Q: A phenylalanine sits on a strand of SsrA-binding protein from Mycoplasmatota, in a site that also holds several lysines. What does that surface ask of a nanobody?

Target: MFKYSKIIMLMKIISNNKIAFRDYEILERFDTGIVLEGWEVKSARAGEVSLSNAFCSIYKNELWLKESFFKKYMLLKVDETKDRKLLMHKNEIRNLKFKLDTNHVTLIPLKIYFNNKSLIKVEIAIAKGLKKYDKRDKIAKEETQKRLQKIIKNY

Starting nanobody: QVQLVETGGGLVQPGGSLRLSCTASGYSFEYFNMNWVRQAPGKGLEWLSGINYNGGSTYYVDSVKGRFTISRDNAKNTLYLQMNSLQPDDTAVYFCARGNPDGDVGAVLKYWGQGTQVTVSS

Predicted starting complex, target first:
């Protein structure tokens, strides 16, 4: 029997946004809560969440996760990419908004995970989009290379 | 999911005009900076112009400044490029590309349309 394994609660990653580190320079990180429905919690427990197209925005002093994907499990009519509210103290949201408005930066999610109390959390970051890479090299690495090569060959 | 479709290309004489359109779907268009990029035959990609998410700021490469005008209609999910005083050197495939939600307009050009051909010849 493993008494010590019951005492130690580890952070458990649900999904990493690997594309964020390819496309952005990460400047500053923040931890947030997230408002989820029951079906989204089930998807998170199954690791069926993608942040690869996701970004964050602030509207009327509320913090939102946009275009995150949670896989539905039923034939329910739900929006798998609906907007989801992130939880952060209002003064922190105001400070974040100020940084976004005064700098040429964006706000992106880095990962979604279970913390040591089994709460679902989202780490977000202020990040600067990369411009100095050769666009051909950047495009050539992934799906865009295939699409672009087809376009080039047909013209 | 993200889809960008360019239209409005064609054959035009030197000095002529064309208006390109890019219709976006599969994402919240009004939150993203948008860009026009072109590729001339046998050449690399050339960034031409960008517009921020709400249309408040526009940017141009020097070679098209004063001749090309970028605009957007967020209600129609459509990006535009008005091209005036076209020259043979403007012959290229023109792509629209989605940029960042915020930040620098021309950064992170991850999603691209299939392109529309513009040919300028007498």

A: Every structure here, and every gain or loss in binding, comes from computation, with no measurement to confirm it. Numbering is sequential along each chain and follows no antibody scheme. Each candidate is built on the template, meaning the best design so far, and compared with it.

Q: What does K110R do in the nanobody's CDR3?

A: Lys110 rests against target Ile19 and hydrogen-bonds to the backbone of target Ser52. The candidate is a better predicted binder and becomes the template. Arginine keeps both contacts and adds a salt bridge to target Asp23, probably because its broad guanidinium group can serve several partners. The pose also shifts: binder Asn100 moves its hydrogen bond from target Tyr24 to Thr106, and binder Asp104 gains a salt bridge to target Lys128.

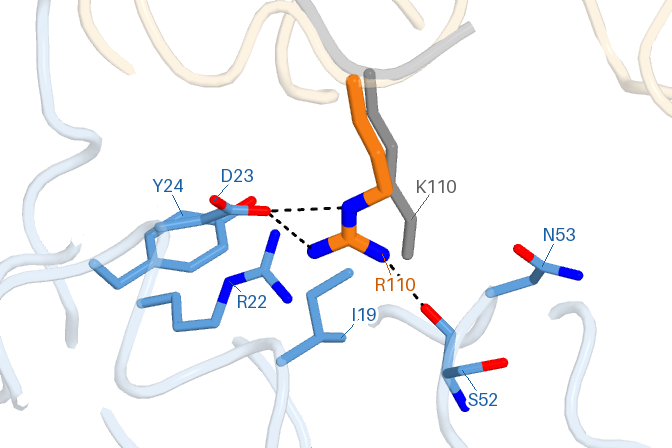
K110R near target Ile19, Asp23 and Ser52, with the old side chain gray, the new one orange and target residues blue. Here and below, any dashes link polar atoms that lie close in one sampled model; the description keeps to bonds found in a majority of the models.

Q: How about D104Y with R110K, both in CDR3?

A: Asp104 lies against target His104 and pairs with target Lys128 and Lys131, while Arg110 holds the contacts just described. This candidate is far inferior by the score, and no reliable pose emerges. Lost salt bridges are a plausible cause, though the changes cannot be judged separately.

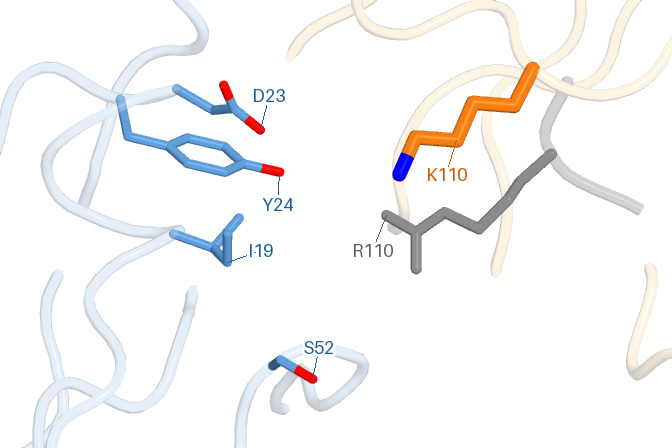
R110K beside target Ile19, Asp23, Tyr24 and Ser52.

Q: And G103H alone?

A: Gly103, in CDR3, only grazes target His104, Val105 and Thr106. Histidine underperforms by a wide margin in silico. Its placement is uncertain, but the loop may need glycine's small size or flexibility so near the target.

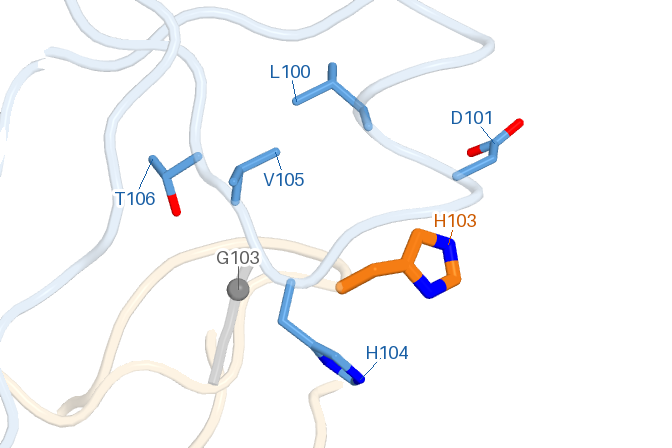
G103H overlaid on the template's pose, near target His104, Val105 and Thr106.

Q: What follows from P101L with R110L?

A: Pro101 in CDR3 sits against target Phe55 and Thr106, and Arg110 engages target Ile19, Asp23 and Ser52. The pair gives a much poorer predicted binder, without a dependable pose. Leucine offers neither proline's rigidity nor arginine's charge, and either loss could matter.

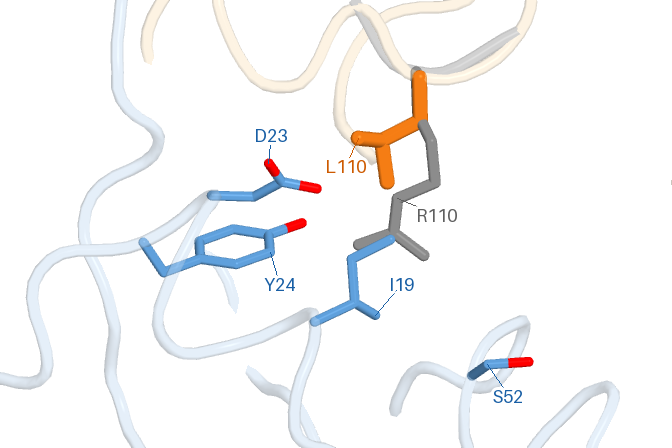
R110L overlaid on the template's pose, near target Ile19, Asp23 and Ser52.

Q: How does G106E fare?

A: Gly106 in CDR3 brushes target Lys131 and Tyr133. By the score, glutamate is greatly inferior, and the complex has no clear arrangement. An acid near a lysine looks attractive, so room or backbone shape may count for more than charge here.

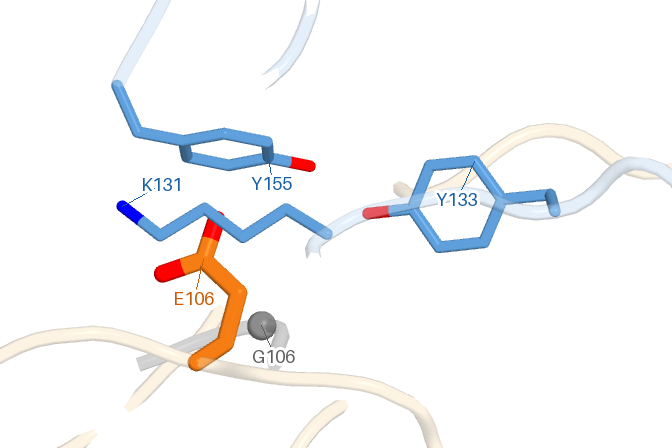
G106E overlaid on the template's pose, near target Lys131 and Tyr133.

Q: What about P101F together with D104V?

A: Pro101 meets target Phe55 and Thr106, and Asp104 meets target His104, Lys128 and Lys131. The candidate underperforms heavily in silico. No trustworthy contacts remain to inspect, but the changes may both loosen the loop and remove its attraction to the lysines.

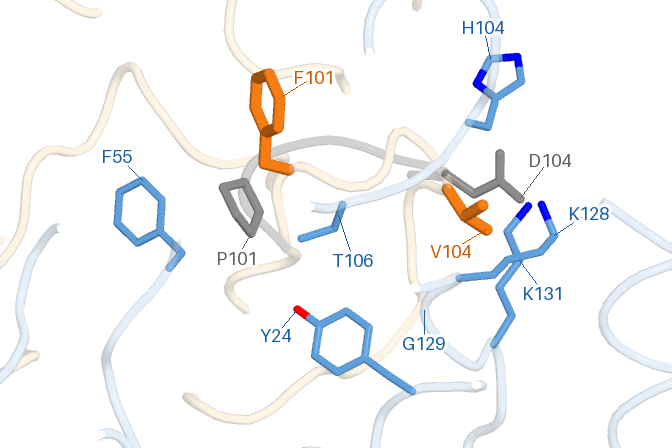
P101F and D104V overlaid on the template's pose, near target Phe55, Thr106, Lys128 and Lys131.

Q: And P101N by itself?

A: This replaces only the proline lying against target Phe55 and Thr106. Predicted binding is far poorer, with no settled pose. The proline itself therefore matters, probably as a compact nonpolar surface, a backbone constraint or both.

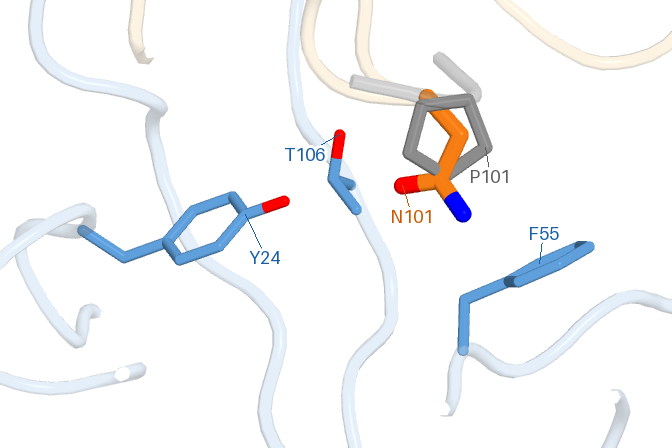
P101N overlaid on the template's pose, near target Tyr24, Phe55 and Thr106.

Q: What happens with Y31F in CDR1 and V105A in CDR3?

A: Tyr31 leans on target Phe55 and Lys66, while binder Val105 just reaches target Lys131. The candidate is far inferior by the score and cannot be placed reliably. The contacts do not explain so large a drop from such modest trimming.

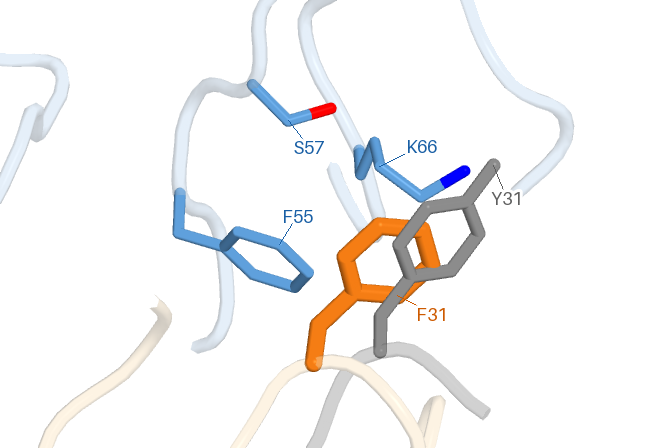
Y31F beside target Phe55, Ser57 and Lys66.

Q: How do S28G and G106K combine?

A: Ser28 in CDR1 skims target Glu67, as Gly106 does target Lys131 and Tyr133. They make a much poorer predicted binder, of uncertain pose. Both charges have now fared badly at binder position 106, which fits a need for glycine, although S28G may contribute here.

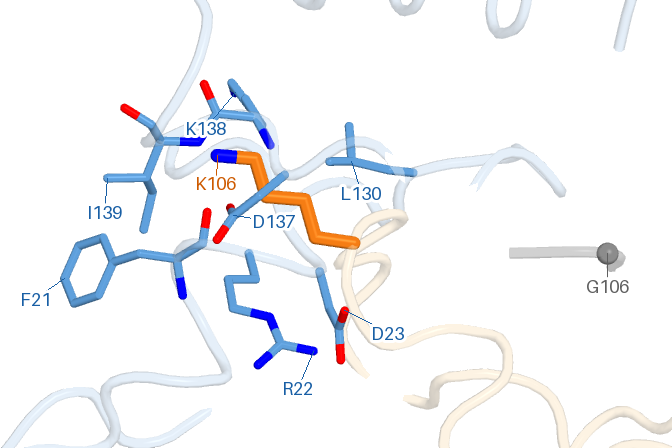
G106K overlaid on the template's pose, near target Asp23, Leu130 and Asp137.

Q: What of F32V with D104Y?

A: Phe32 in CDR1 contacts target Phe55, and Asp104 bridges to target Lys128 and Lys131. In silico, the candidate underperforms severely and finds no convincing pose. It gives up an aromatic contact and a complementary charge at once, so either could be responsible.

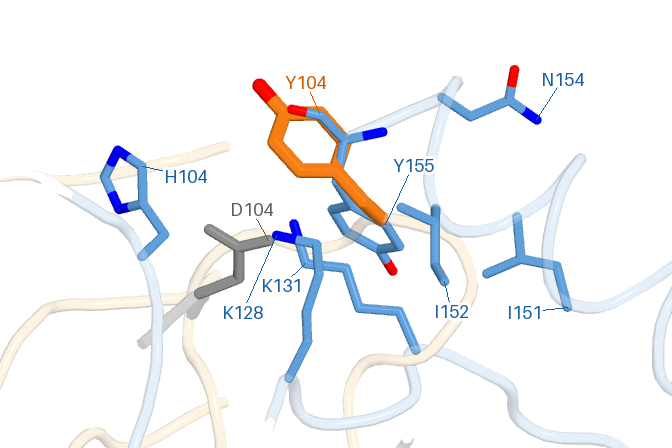
D104Y overlaid on the template's pose, near target His104, Lys128 and Lys131.

Q: And D104E with V108P?

A: Asp104 has those same lysine partners. Val108 in CDR3 nestles against target Asp23, Tyr24 and Gly129, and its backbone hydrogen-bonds to that of target Leu130. The result is far inferior by the score, with its geometry unresolved. Proline lacks an amide hydrogen and restricts the backbone, which could break that pairing, but the longer acid may also fit badly.

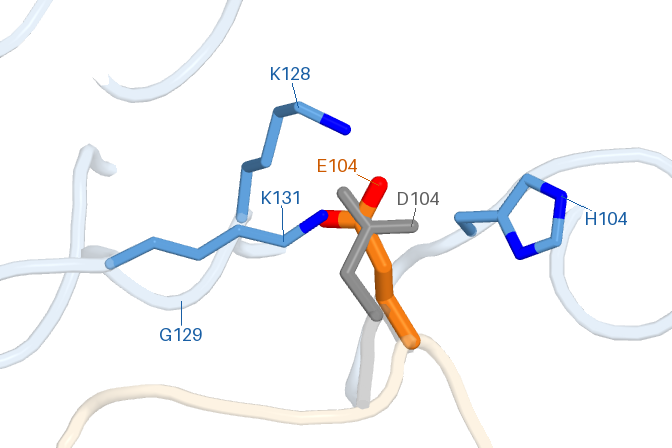
D104E overlaid on the template's pose, near target His104, Lys128 and Lys131.

Q: What do R98W and N100S do in CDR3?

A: Arg98 has no consistent target partner in this template, whereas Asn100 touches target Tyr24 and hydrogen-bonds to target Thr106. This is a far poorer predicted binder, lacking a credible pose. Serine may be too short for that bond, or tryptophan may disturb the base of the loop.

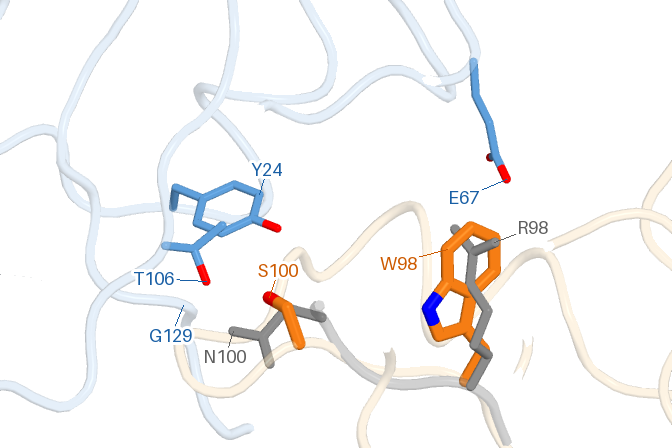
R98W and N100S overlaid on the template's pose, near target Tyr24, Glu67 and Thr106.

Q: How about D104E with A107E?

A: Asp104 pairs with target Lys128 and Lys131, and Ala107 in CDR3 lies against target Gly129. The candidate underperforms greatly in silico, and its contacts cannot be assigned. Glutamate may be too large for either place; extra negative charge is evidently not enough near these lysines.

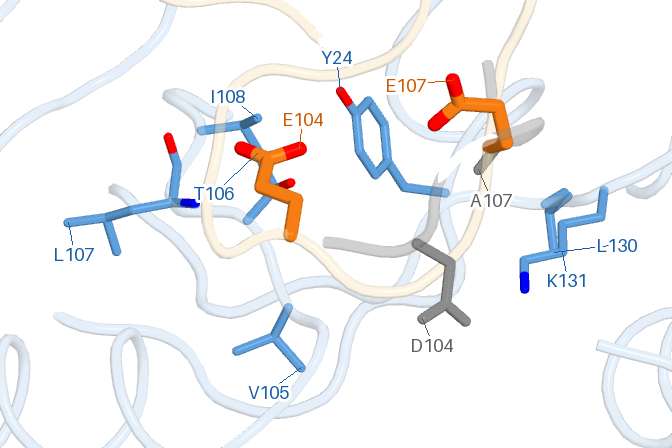
D104E and A107E overlaid on the template's pose, near target Thr106, Leu130 and Lys131.

Q: What happens with S28T and D102F?

A: Ser28 lightly touches target Glu67, and Asp102 in CDR3 hydrogen-bonds through its backbone to target Thr106. The candidate is superior by the score and becomes the template, keeping Arg110. Thr28 still only skims Glu67, while Phe102 settles against target Phe55 and Ser57. The pose shifts, and binder Leu109 loses contact with target Tyr133. Added aromatic packing is a plausible reason for the gain, though neither change appears alone.

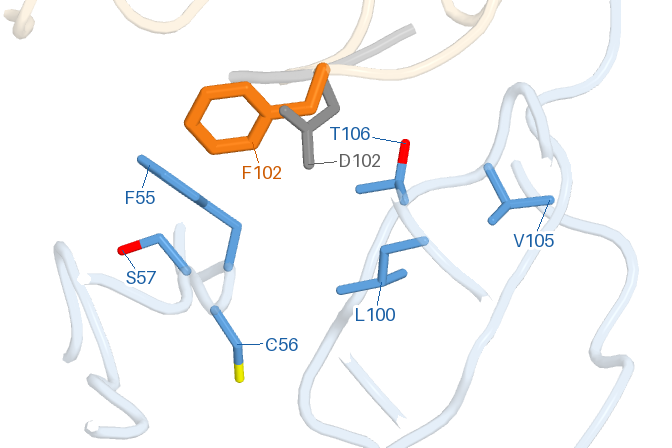
D102F beside target Phe55, Ser57 and Thr106.

Q: How do D104Y and R110K fare on this template?

A: Asp104 now touches target His104 and Lys131 without salt bridges, and Arg110 still engages target Ile19, Asp23 and Ser52. Again the pair makes a much poorer predicted binder with no reliable pose. Lost salt bridges at position 104 cannot explain it this time, which points toward tyrosine's bulk, the missing arginine or both.

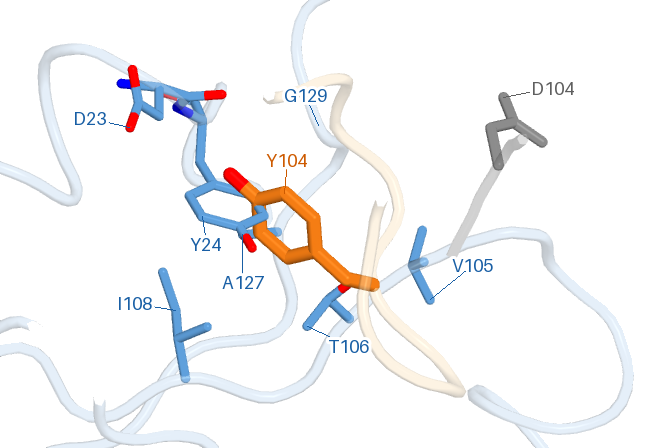
D104Y overlaid on the template's pose, near target Tyr24, Thr106 and Gly129.

Q: What about D104N with Y111F?

A: Asp104 rests on target His104 and Lys131, and Tyr111 in CDR3 hydrogen-bonds to target Asn53. This candidate outperforms the template in silico and replaces it. Asn104 pairs backbone to backbone with target His104, and it lies against target Gly129, hydrogen-bonding to that residue's backbone. Phe111 gives up the hydrogen bond and only grazes target Asn53 and Arg147, while binder Ala107 gains contact with target Leu130. Asparagine keeps aspartate's size but can donate hydrogen bonds, which may suit this stretch of backbone. Still, the gain belongs to the pair.

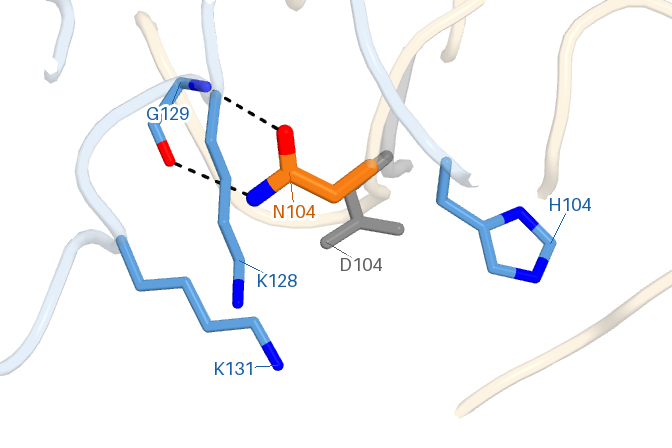
D104N beside target His104, Lys128, Gly129 and Lys131.

Q: And P101F alone?

A: Pro101 sits against target Phe55 and Thr106, with a backbone hydrogen bond to the latter. Phenylalanine is far inferior by the score and leaves the pose undetermined. Since polar and aromatic replacements both fare badly, proline's shape and rigidity seem to be what this position needs.

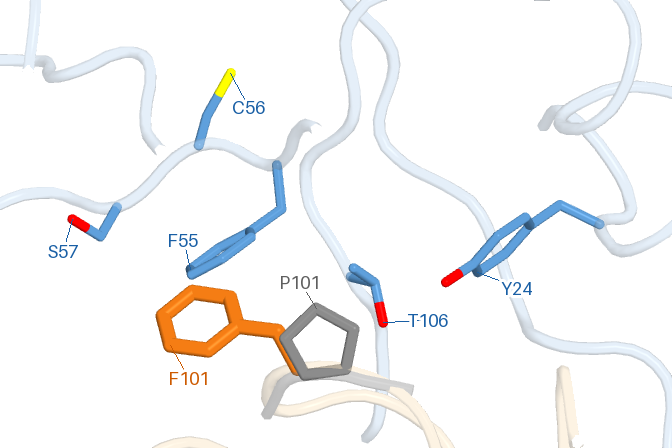
P101F overlaid on the template's pose, near target Tyr24, Phe55 and Thr106.

Q: Which candidate ranks highest overall?

A: The one carrying S28T, D102F, D104N, K110R and Y111F. It is a far better predicted binder than the start, and its interface is modelled with confidence.

Its sequence: QVQLVETGGGLVQPGGSLRLSCTASGYTFEYFNMNWVRQAPGKGLEWLSGINYNGGSTYYVDSVKGRFTISRDNAKNTLYLQMNSLQPDDTAVYFCARGNPFGNVGAVLRFWGQGTQVTVSS

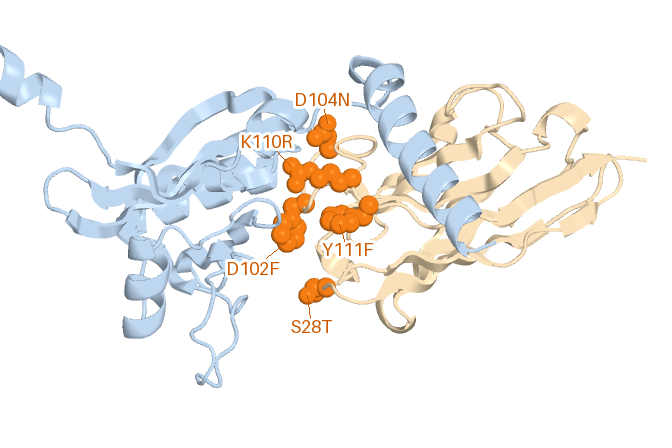
The whole final complex, with the target pale blue, the binder pale orange and side chains that differ from the start as orange spheres.

Q: So what does this target want from a binder?

A: The predictions favor a cluster of rings around target Phe55, supplied by binder Tyr31, Phe32, Pro101 and Phe102. Beside it, they favor short amides: binder Asn100 bonding to target Thr106, and binder Asn104 to the backbone of target His104 and Gly129. Small nonpolar residues at binder positions 107 and 108 fit along target Gly129 and Leu130, with Val108 pairing backbone to backbone. Arginine is preferred at binder position 110, against target Ile19 and Ser52, although its salt bridge to Asp23 is absent from the final model. The binder's framework adds Trp47 against target Lys132 and Trp112 against target Arg147.

The clearest things to avoid in the binder are replacing Pro101 and putting large side chains in place of Gly103 or Gly106. Tyrosine, valine or glutamate at 104 and proline at 108 also look unfavorable, though only on the evidence of paired changes. Despite the target's many lysines, the predictions favor close packing and backbone hydrogen bonds over added negative charge.